Researcher: The target is a HEPN family nuclease from Vibrio: MHNLKKIPMGCIGNMGVISCLKGTDEFNKACIAAPKLLGFENSEQNEWPFFNQSWGAYLLYCLIVVPKELYELDPEGDFYKELKRKNVMRHFEIHAESNSFSDKPDYHFRSMRNSVSHVNYSLDNSDLFEMWDHKPGQPNNRHWHVSIKHDDMQKFFVELAECLVPYFK

The starting design is a 72-residue minibinder: MKERSEEQQKEQMLKILRLMRQLLDKADEEGRKRLSKEEGDAVLELFILFFNGESDEVFDAVLKKAKEKHGV

Predicted starting complex, target first:
Amino acid sequence: MHNLKKIPMGCIGNMGVISCLKGTDEFNKACIAAPKLLGFENSEQNEWPFFNQSWGAYLLYCLIVVPKELYELDPEGDFYKELKRKNVMRHFEIHAESNSFSDKPDYHFRSMRNSVSHVNYSLDNSDLFEMWDHKPGQPNNRHWHVSIKHDDMQKFFVELAECLVPYFK
Amino acid sequence: MKERSEEQQKEQMLKILRLMRQLLDKADEEGRKRLSKEEGDAVLELFILFFNGESDEVFDAVLKKAKEKHGV
Repeated sequence: MHNLKKIPMGCIGNMGVISCLKGTDEFNKACIAAPKLLGFENSEQNEWPFFNQSWGAYLLYCLIVVPKELYELDPEGDFYKELKRKNVMRHFEIHAESNSFSDKPDYHFRSMRNSVSHVNYSLDNSDLFEMWDHKPGQPNNRHWHVSIKHDDMQKFFVELAECLVPYFK
Repeated sequence: MKERSEEQQKEQMLKILRLMRQLLDKADEEGRKRLSKEEGDAVLELFILFFNGESDEVFDAVLKKAKEKHGV
């Protein structure tokens, strides 16, 4: 099963390519052209405005949900220990976390997977990406609630990718 | 006819990711939000070599030049 399990590696490659293209003349021309190609005749939208926010959501799905679903990551295994050793959660501001489960190595990654899968995140703030998790039927009781600056997300994704590489198929 | 082992592929990817992290740390120190164009081009070249199945000899040589040029 080589095609689906290669999605995280391909996503990391796409992340690298997009990072290298941002700021180039070619990238800027494409962003200017996209509204016209999509039929936005009003010139008030001079360029494609959603890449960073949608890009973050895309990366979260490909680098958290897909590996959690396909790689059978051992809750007591080296993947989660490495996430803790790299302290990948330092990029986030933690607004809520479970006192009884916050020491478990897989707590934050599992909470992120739940957050992304249930679309429990907000793109309303142009500077922050906000995520949460709650039990079904308890939307006002967020046991896990974090935010991250958009500018810090690329470092987080690079560090997460480093932890995933041993499990690539 | 020359192929990388699975272990060599994984190690090449780790090297690219470490370079990206080091360059992003340097950008932070310089007050930038993004890699410079030259830094991005170096990372892109390594991804191209990786996806084209390049040998460790060529890959590591290009990586070494990138690290020297950008002070990481």

Modeller: All the structures and binding outcomes here are predicted, not measured.

Researcher: The first variant combines R34K and F47Y. The binder's loop residue Arg34 sits near the target's like-charged Lys22, and Phe47, on helix 2, lies against target Ile12, Gly13 and Gly16. Is this a better binder than the starting design?

Modeller: No, they are predicted to be on par, so the starting design remains the incumbent. Lys34 makes no lasting contact. Tyr47 still covers the glycines and hydrogen-bonds to the backbone of Ile12, while binder Phe50 leaves target Met9. The gains and losses may cancel.

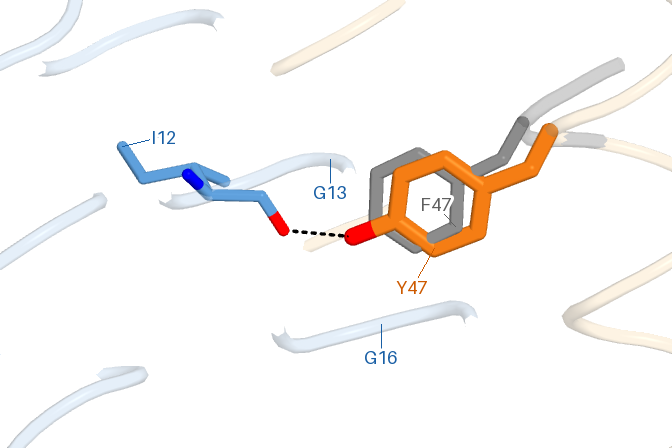
F47Y beside target Ile12, Gly13 and Gly16, with the old side chain gray, the new one orange and target residues blue. These views use one predicted model apiece and draw its polar contacts as dashes; the text goes by what most predictions agree on, which may be fewer bonds.

Researcher: Lys10, on binder helix 1, touches target Val165, Pro166 and Phe168 and hydrogen-bonds to the Pro166 backbone. What does K10Q do to affinity?

Modeller: It raises the predicted affinity, and this variant becomes the incumbent. Gln10 stays against Val165 and Pro166 and bonds to the backbones of both Pro166 and Phe168. A neutral amide can donate and accept hydrogen bonds, which may suit this exposed backbone better than lysine's charge.

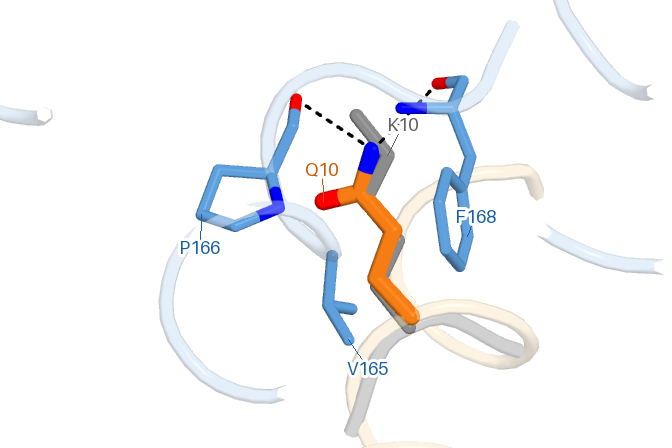
K10Q with target Val165, Pro166 and Phe168.

Researcher: On helix 1, Met13 contacts target Ile12 and Val165, and Leu14 contacts Glu162 and Val165. After M13I and L14F, how well does the design bind?

Modeller: Far less well, by prediction. Ile13 reaches Met9, Val165 and Phe168 but loses Ile12, and Phe14 keeps only Glu162. Binder Lys33 also shifts its salt bridge from target Asp151 to Asp152. A branched isoleucine and a bulky ring may fit poorly around Val165, though neither can be blamed individually.

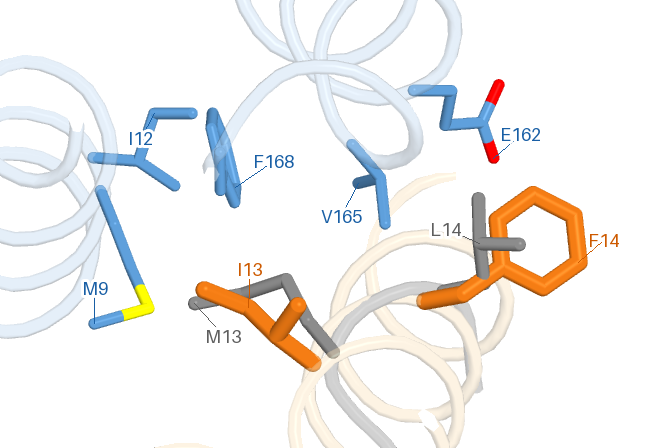
M13I and L14F with target Met9, Ile12, Glu162, Val165 and Phe168.

Researcher: Binder Met20 touches target Val158. In the incumbent, Phe47 covers target Gly13 and Gly16, and Phe51 meets Met9 and Gly13. Are M20H, F47W and F51Y together beneficial, detrimental or neutral?

Modeller: Beneficial in the model, and all three are carried forward. His20 keeps Val158, Trp47 spreads across Ile12, Gly13, Gly16 and Val17, and Tyr51 stays on Gly13 while bonding to the Asn14 backbone. Binder Glu6 gains a salt bridge to target Lys6, although Gln10 loses Pro166. Glycines leave a flat patch on a helix that a broad ring can cover, so tryptophan is a plausible contributor, but its effect is not isolated.

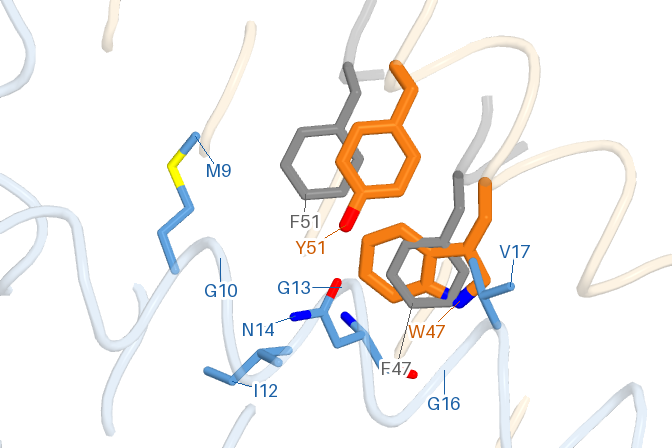
F47W and F51Y with target Met9, Gly10, Ile12, Gly13, Asn14, Gly16 and Val17.

Researcher: Besides that Glu6 salt bridge, helix 1 has Leu17 nestled among target Ile12, Val158, Ala161 and Glu162. Is complex formation favoured or disfavoured by E6Y with L17H?

Modeller: Strongly disfavoured in the prediction, which finds no reliable binding arrangement, so there are no new contacts to describe. Tyrosine cannot make the salt bridge, and histidine brings a polar ring to a largely nonpolar site. Either could be responsible.

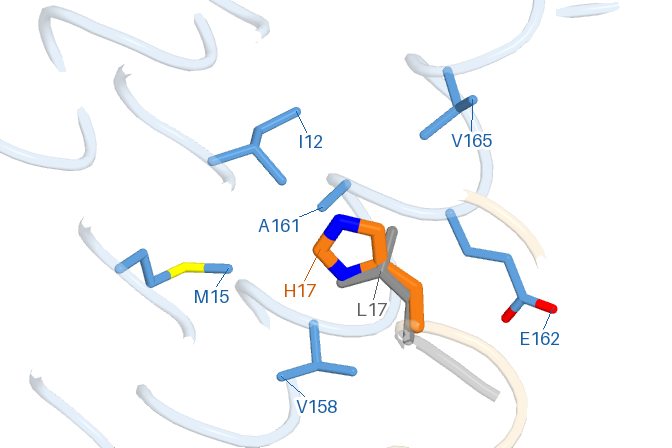
L17H with target Ile12, Met15, Val158, Ala161, Glu162 and Val165.

Researcher: On helix 2, Lys37 has no persistent partner and Gly40 only grazes target Cys20. Do K37R and G40K tighten or loosen the modelled complex?

Modeller: They tighten it, making this the incumbent. Arg37 hydrogen-bonds to the backbones of target Cys20 and Lys22, and Lys40 lies against Cys20. Binder Gln10 also settles against target Phe168, and Tyr51 against Val17. The target helix ends here, and its free carbonyls probably suit arginine, while lysine's long stem may fill the space glycine leaves. The pair shares the credit.

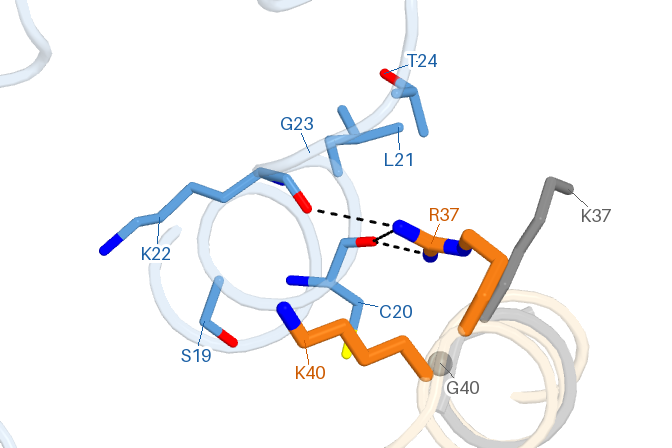
K37R and G40K with target Ser19, Cys20, Leu21, Lys22, Gly23 and Thr24.

Researcher: Leu24, on helix 1, rests against target Gln154 and Lys155. Does L24Q make a better binder than the incumbent?

Modeller: No, it is predicted to be a poorer one. Gln24 touches Lys155 and Val158 but leaves Gln154. Binder Asp25 loses its salt bridge to Lys155, and Lys33 its contact with Asp151. Glutamine may be giving up leucine's nonpolar fit without earning a hydrogen bond in return.

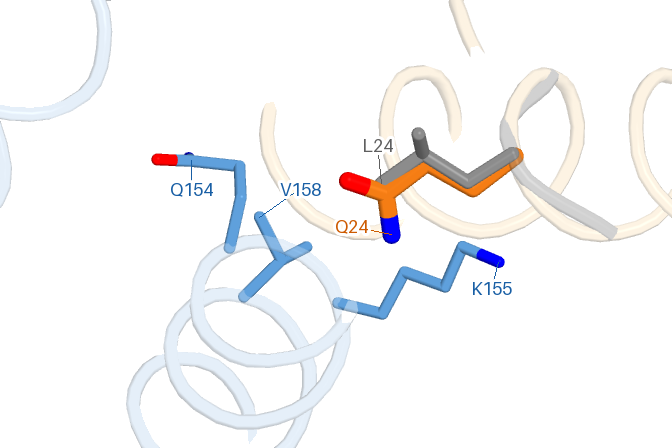
L24Q with target Gln154, Lys155 and Val158.

Researcher: In the binder's loop, Arg34 now just brushes target Asp151. What does R34L do to affinity?

Modeller: It leaves predicted affinity about where it is, so Arg34 stays. Leu34 finds no regular partner, and binder Gln10 slips off target Phe168. Together with the earlier lysine, this suggests that position 34 contributes little.

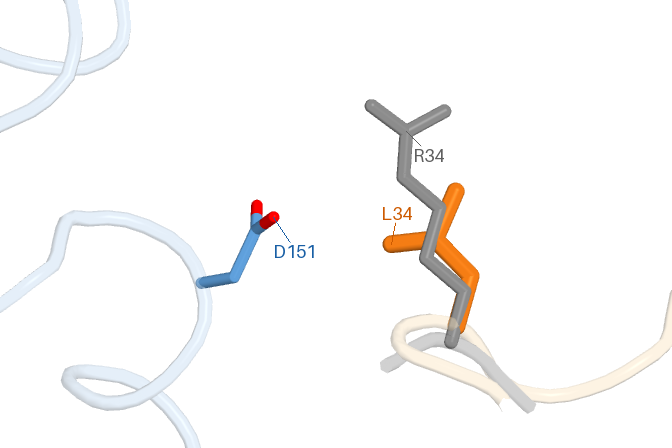
R34L with target Asp151.

Researcher: Binder Leu14 leans on target Glu162 and Val165, and Leu44, on helix 2, on Val17 and Leu21. How well does the design bind after L14D and L44F?

Modeller: Less well than before, the model suggests. Asp14 loses the packing and puts a negative charge near Glu162. Phe44 keeps both partners and adds Cys20, and binder Tyr51 regains its bond to the target's Asn14 backbone. Repulsion and lost nonpolar contact at position 14 seem the likelier cause, but Phe44 is not tested alone.

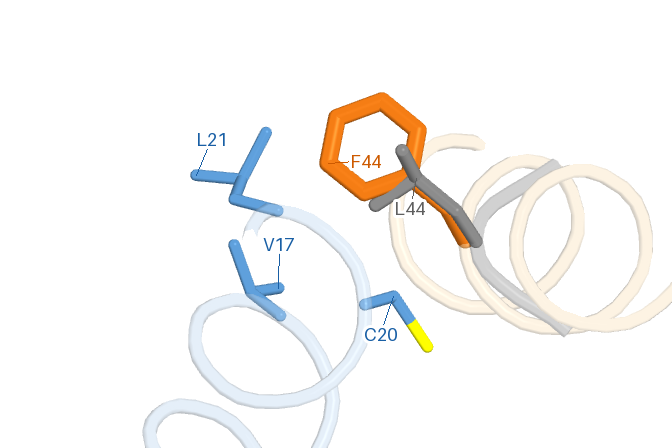
L44F with target Val17, Cys20 and Leu21.

Researcher: Binder Arg21 lies near target Lys86, touches Glu159 and forms a salt bridge with Glu162. Asp25 pairs with Lys155 close to Glu159, and Trp47 covers the glycine patch. How would you label R21E, D25S and W47Q together?

Modeller: Severely detrimental in the model, which cannot place the binder with confidence. Glu21 would face acidic residues, Ser25 cannot form a salt bridge, and Gln47 lacks the broad ring. Both binder helices are altered, so the cause cannot be narrowed to one substitution.

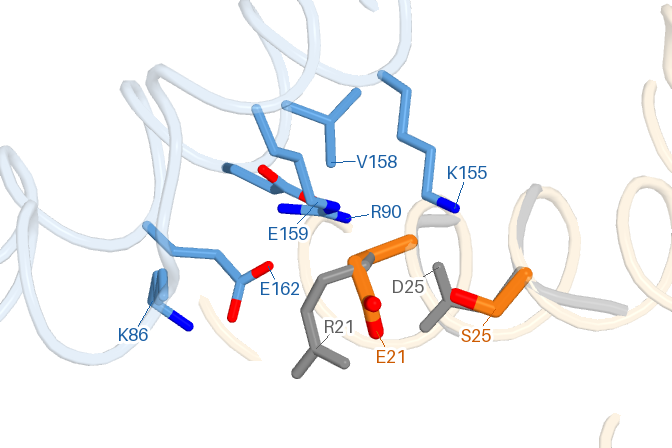
R21E and D25S laid onto the incumbent's pose, with target Lys86, Arg90, Lys155, Val158, Glu159 and Glu162.

Researcher: The binder's loop residue Lys33 touches target Asp151 and forms a salt bridge with Asp152. Does K33R favour or disfavour complex formation?

Modeller: Neither, as predicted, and the incumbent stands. Arg33 pairs with Asp151 instead, and binder Leu17 picks up target Val158. Either positive side chain seems able to serve these neighbouring aspartates.

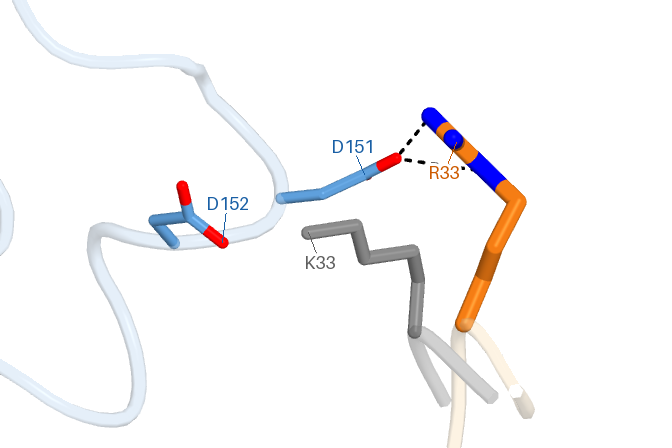
K33R with target Asp151 and Asp152.

Researcher: Gln9, on helix 1, skims target Met9, while binder Asp25 and Lys33 pair with target Lys155 and Asp152, respectively. Do Q9E, D25E and K33R together tighten or loosen the complex?

Modeller: Neither; the modelled complex is about as tight, so none is kept. Glu9 gains a salt bridge to Lys6, and Arg33 again pairs with Asp151. Glu25 loses Lys155 and remains near the like-charged Glu159. The changes may offset each other, or these exposed charge pairs may simply count for little.

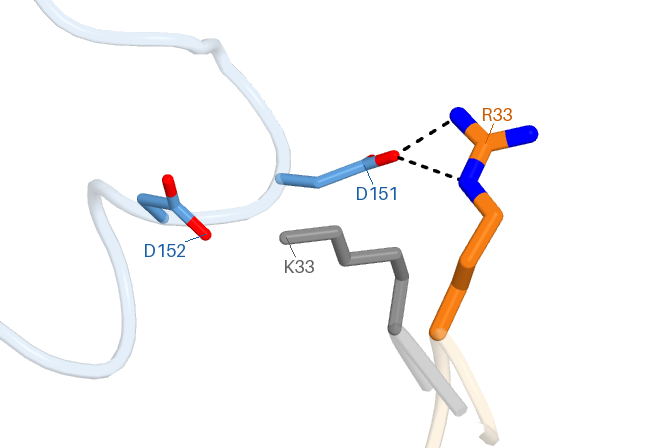
K33R in this combined variant, with target Asp151 and Asp152.

Researcher: Binder Leu24 sits against target Gln154 and Lys155, and Tyr51 against Gly13 and Val17. Is the variant with L24N and Y51F a better binder?

Modeller: No, it is computed to be level with the incumbent, which stays. Phe51 keeps the same partners, suggesting that the ring matters more than the hydroxyl. Asn24 touches Lys155 and hydrogen-bonds to Gln154, as binder His20 now does too. The Asp25 and Lys33 contacts lost with L24Q vanish again, so they alone do not explain that decline. The shorter amide may compensate through its hydrogen bond, though Y51F clouds the comparison.

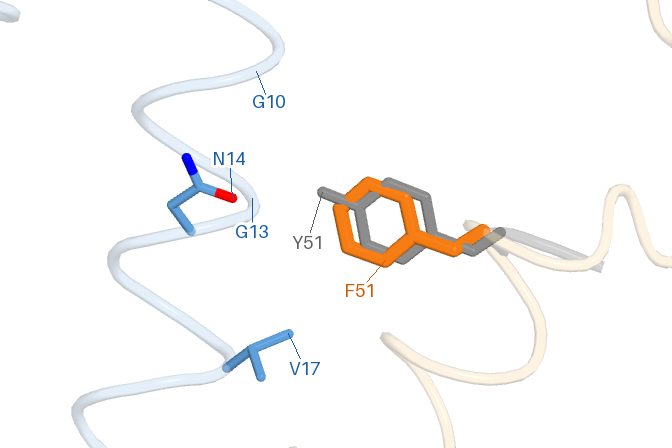
Y51F with target Gly10, Gly13, Asn14 and Val17.

Researcher: In the incumbent, binder Leu17 contacts target Ile12, Ala161 and Glu162. What does L17F do to affinity?

Modeller: It sharply reduces predicted affinity. Yet Phe17 keeps those partners and adds Met15, Gly16 and Val165, and binder Arg18 gains a salt bridge to Glu162. Meanwhile, binder Gln10 loses Phe168, Met13 loses Ile12 and Leu24 loses Gln154. The ring may be too large for the site and unseat its neighbours, so touching more of the target need not mean fitting better.

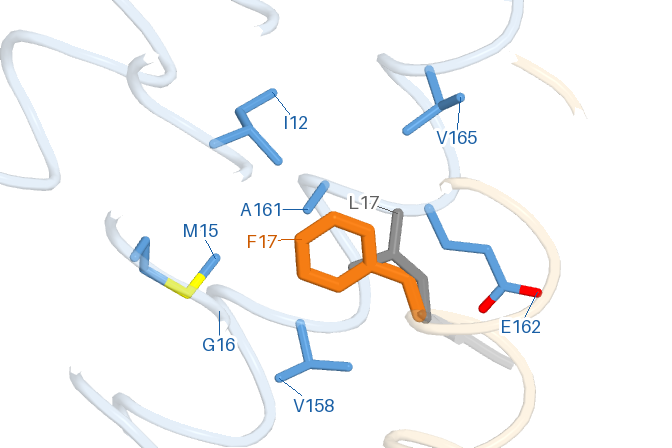
L17F with target Ile12, Met15, Gly16, Val158, Ala161, Glu162 and Val165.

Researcher: Binder Gln9 has only a glancing contact with target Met9. After Q9E alone, how well does the design bind?

Modeller: About as well as before in the prediction, so Gln9 stays. Glu9 rests against Met9, without the Lys6 salt bridge seen in the combined variant. This position appears peripheral.

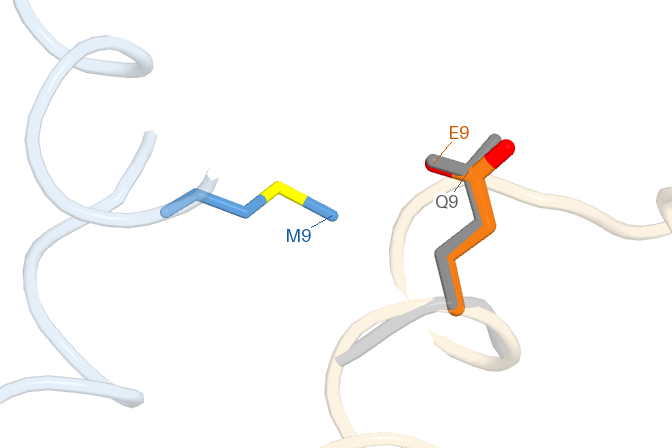
Q9E with target Met9.

Researcher: Binder Met13 lies among target Met9, Ile12, Val165 and Phe168. Leu17 meets Ile12, Ala161 and Glu162, and Phe50 just reaches Met9. Are M13F, L17K and F50Y together beneficial, detrimental or neutral?

Modeller: Heavily detrimental by prediction, with no dependable docked structure. Phe13 may crowd its site, and Lys17 would bring a charge into mostly nonpolar surroundings. The individual effects are unresolved, but every variant replacing Leu17 fares much worse.

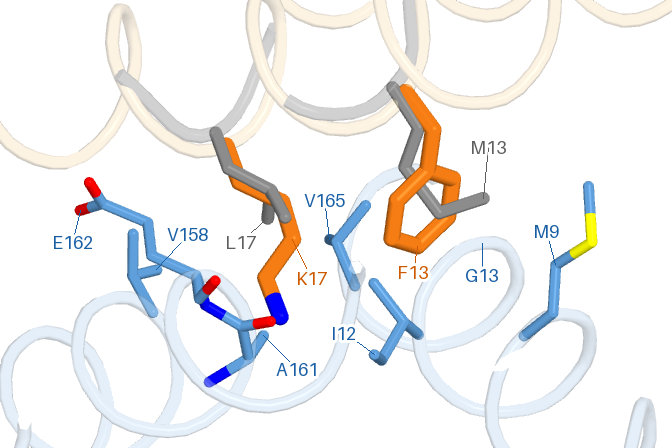
M13F and L17K laid onto the incumbent's pose, with target Met9, Ile12, Gly13, Val158, Ala161, Glu162 and Val165.

Researcher: Which design is best overall?

Modeller: The one carrying K10Q, M20H, K37R, G40K, F47W and F51Y. It has a confidently modelled interface and is predicted to bind far better than the start: MKERSEEQQQEQMLKILRLHRQLLDKADEEGRKRLSREEKDAVLELWILFYNGESDEVFDAVLKKAKEKHGV

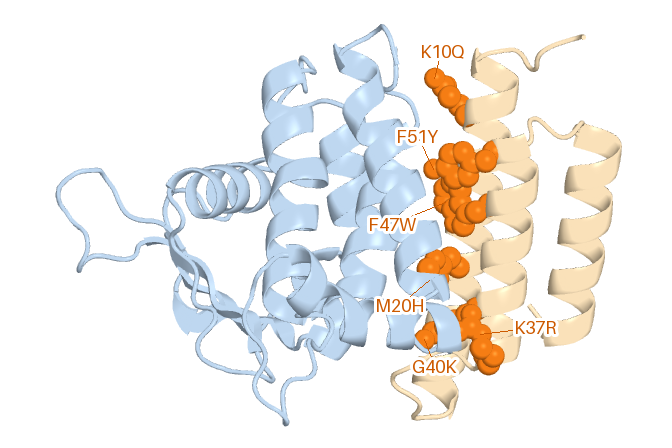
The final complex, with the target pale blue, the binder pale orange and side chains that differ from the start as orange spheres.

Researcher: What does this target want from a binder?

Modeller: On binder helix 1, the predictions favour moderately sized nonpolar side chains facing target Ile12, Ala161 and Val165: Leu17 most clearly, with Met13 and Leu14 supported only by combined variants. Around them, they favour Gln10 by the target's terminal loop and Leu24 against Gln154 and Lys155. The best design also has His20 on Val158 and a positive Arg21 facing Glu162.

On helix 2, they favour aromatic rings at 47 and 51 over the glycine-rich helix face, and Arg37 with Lys40 where that helix ends at target Cys20, although these gains come in groups. Binder positions 9 and 34 look tolerant, and 33 accepts lysine or arginine.

The predictions argue against phenylalanine at 17 and glutamine at 24. Less directly, they warn against polar or charged residues at 17, added bulk at 13 and 14, acids at 14 or 21 beside target Glu162, and losing the ring at 47.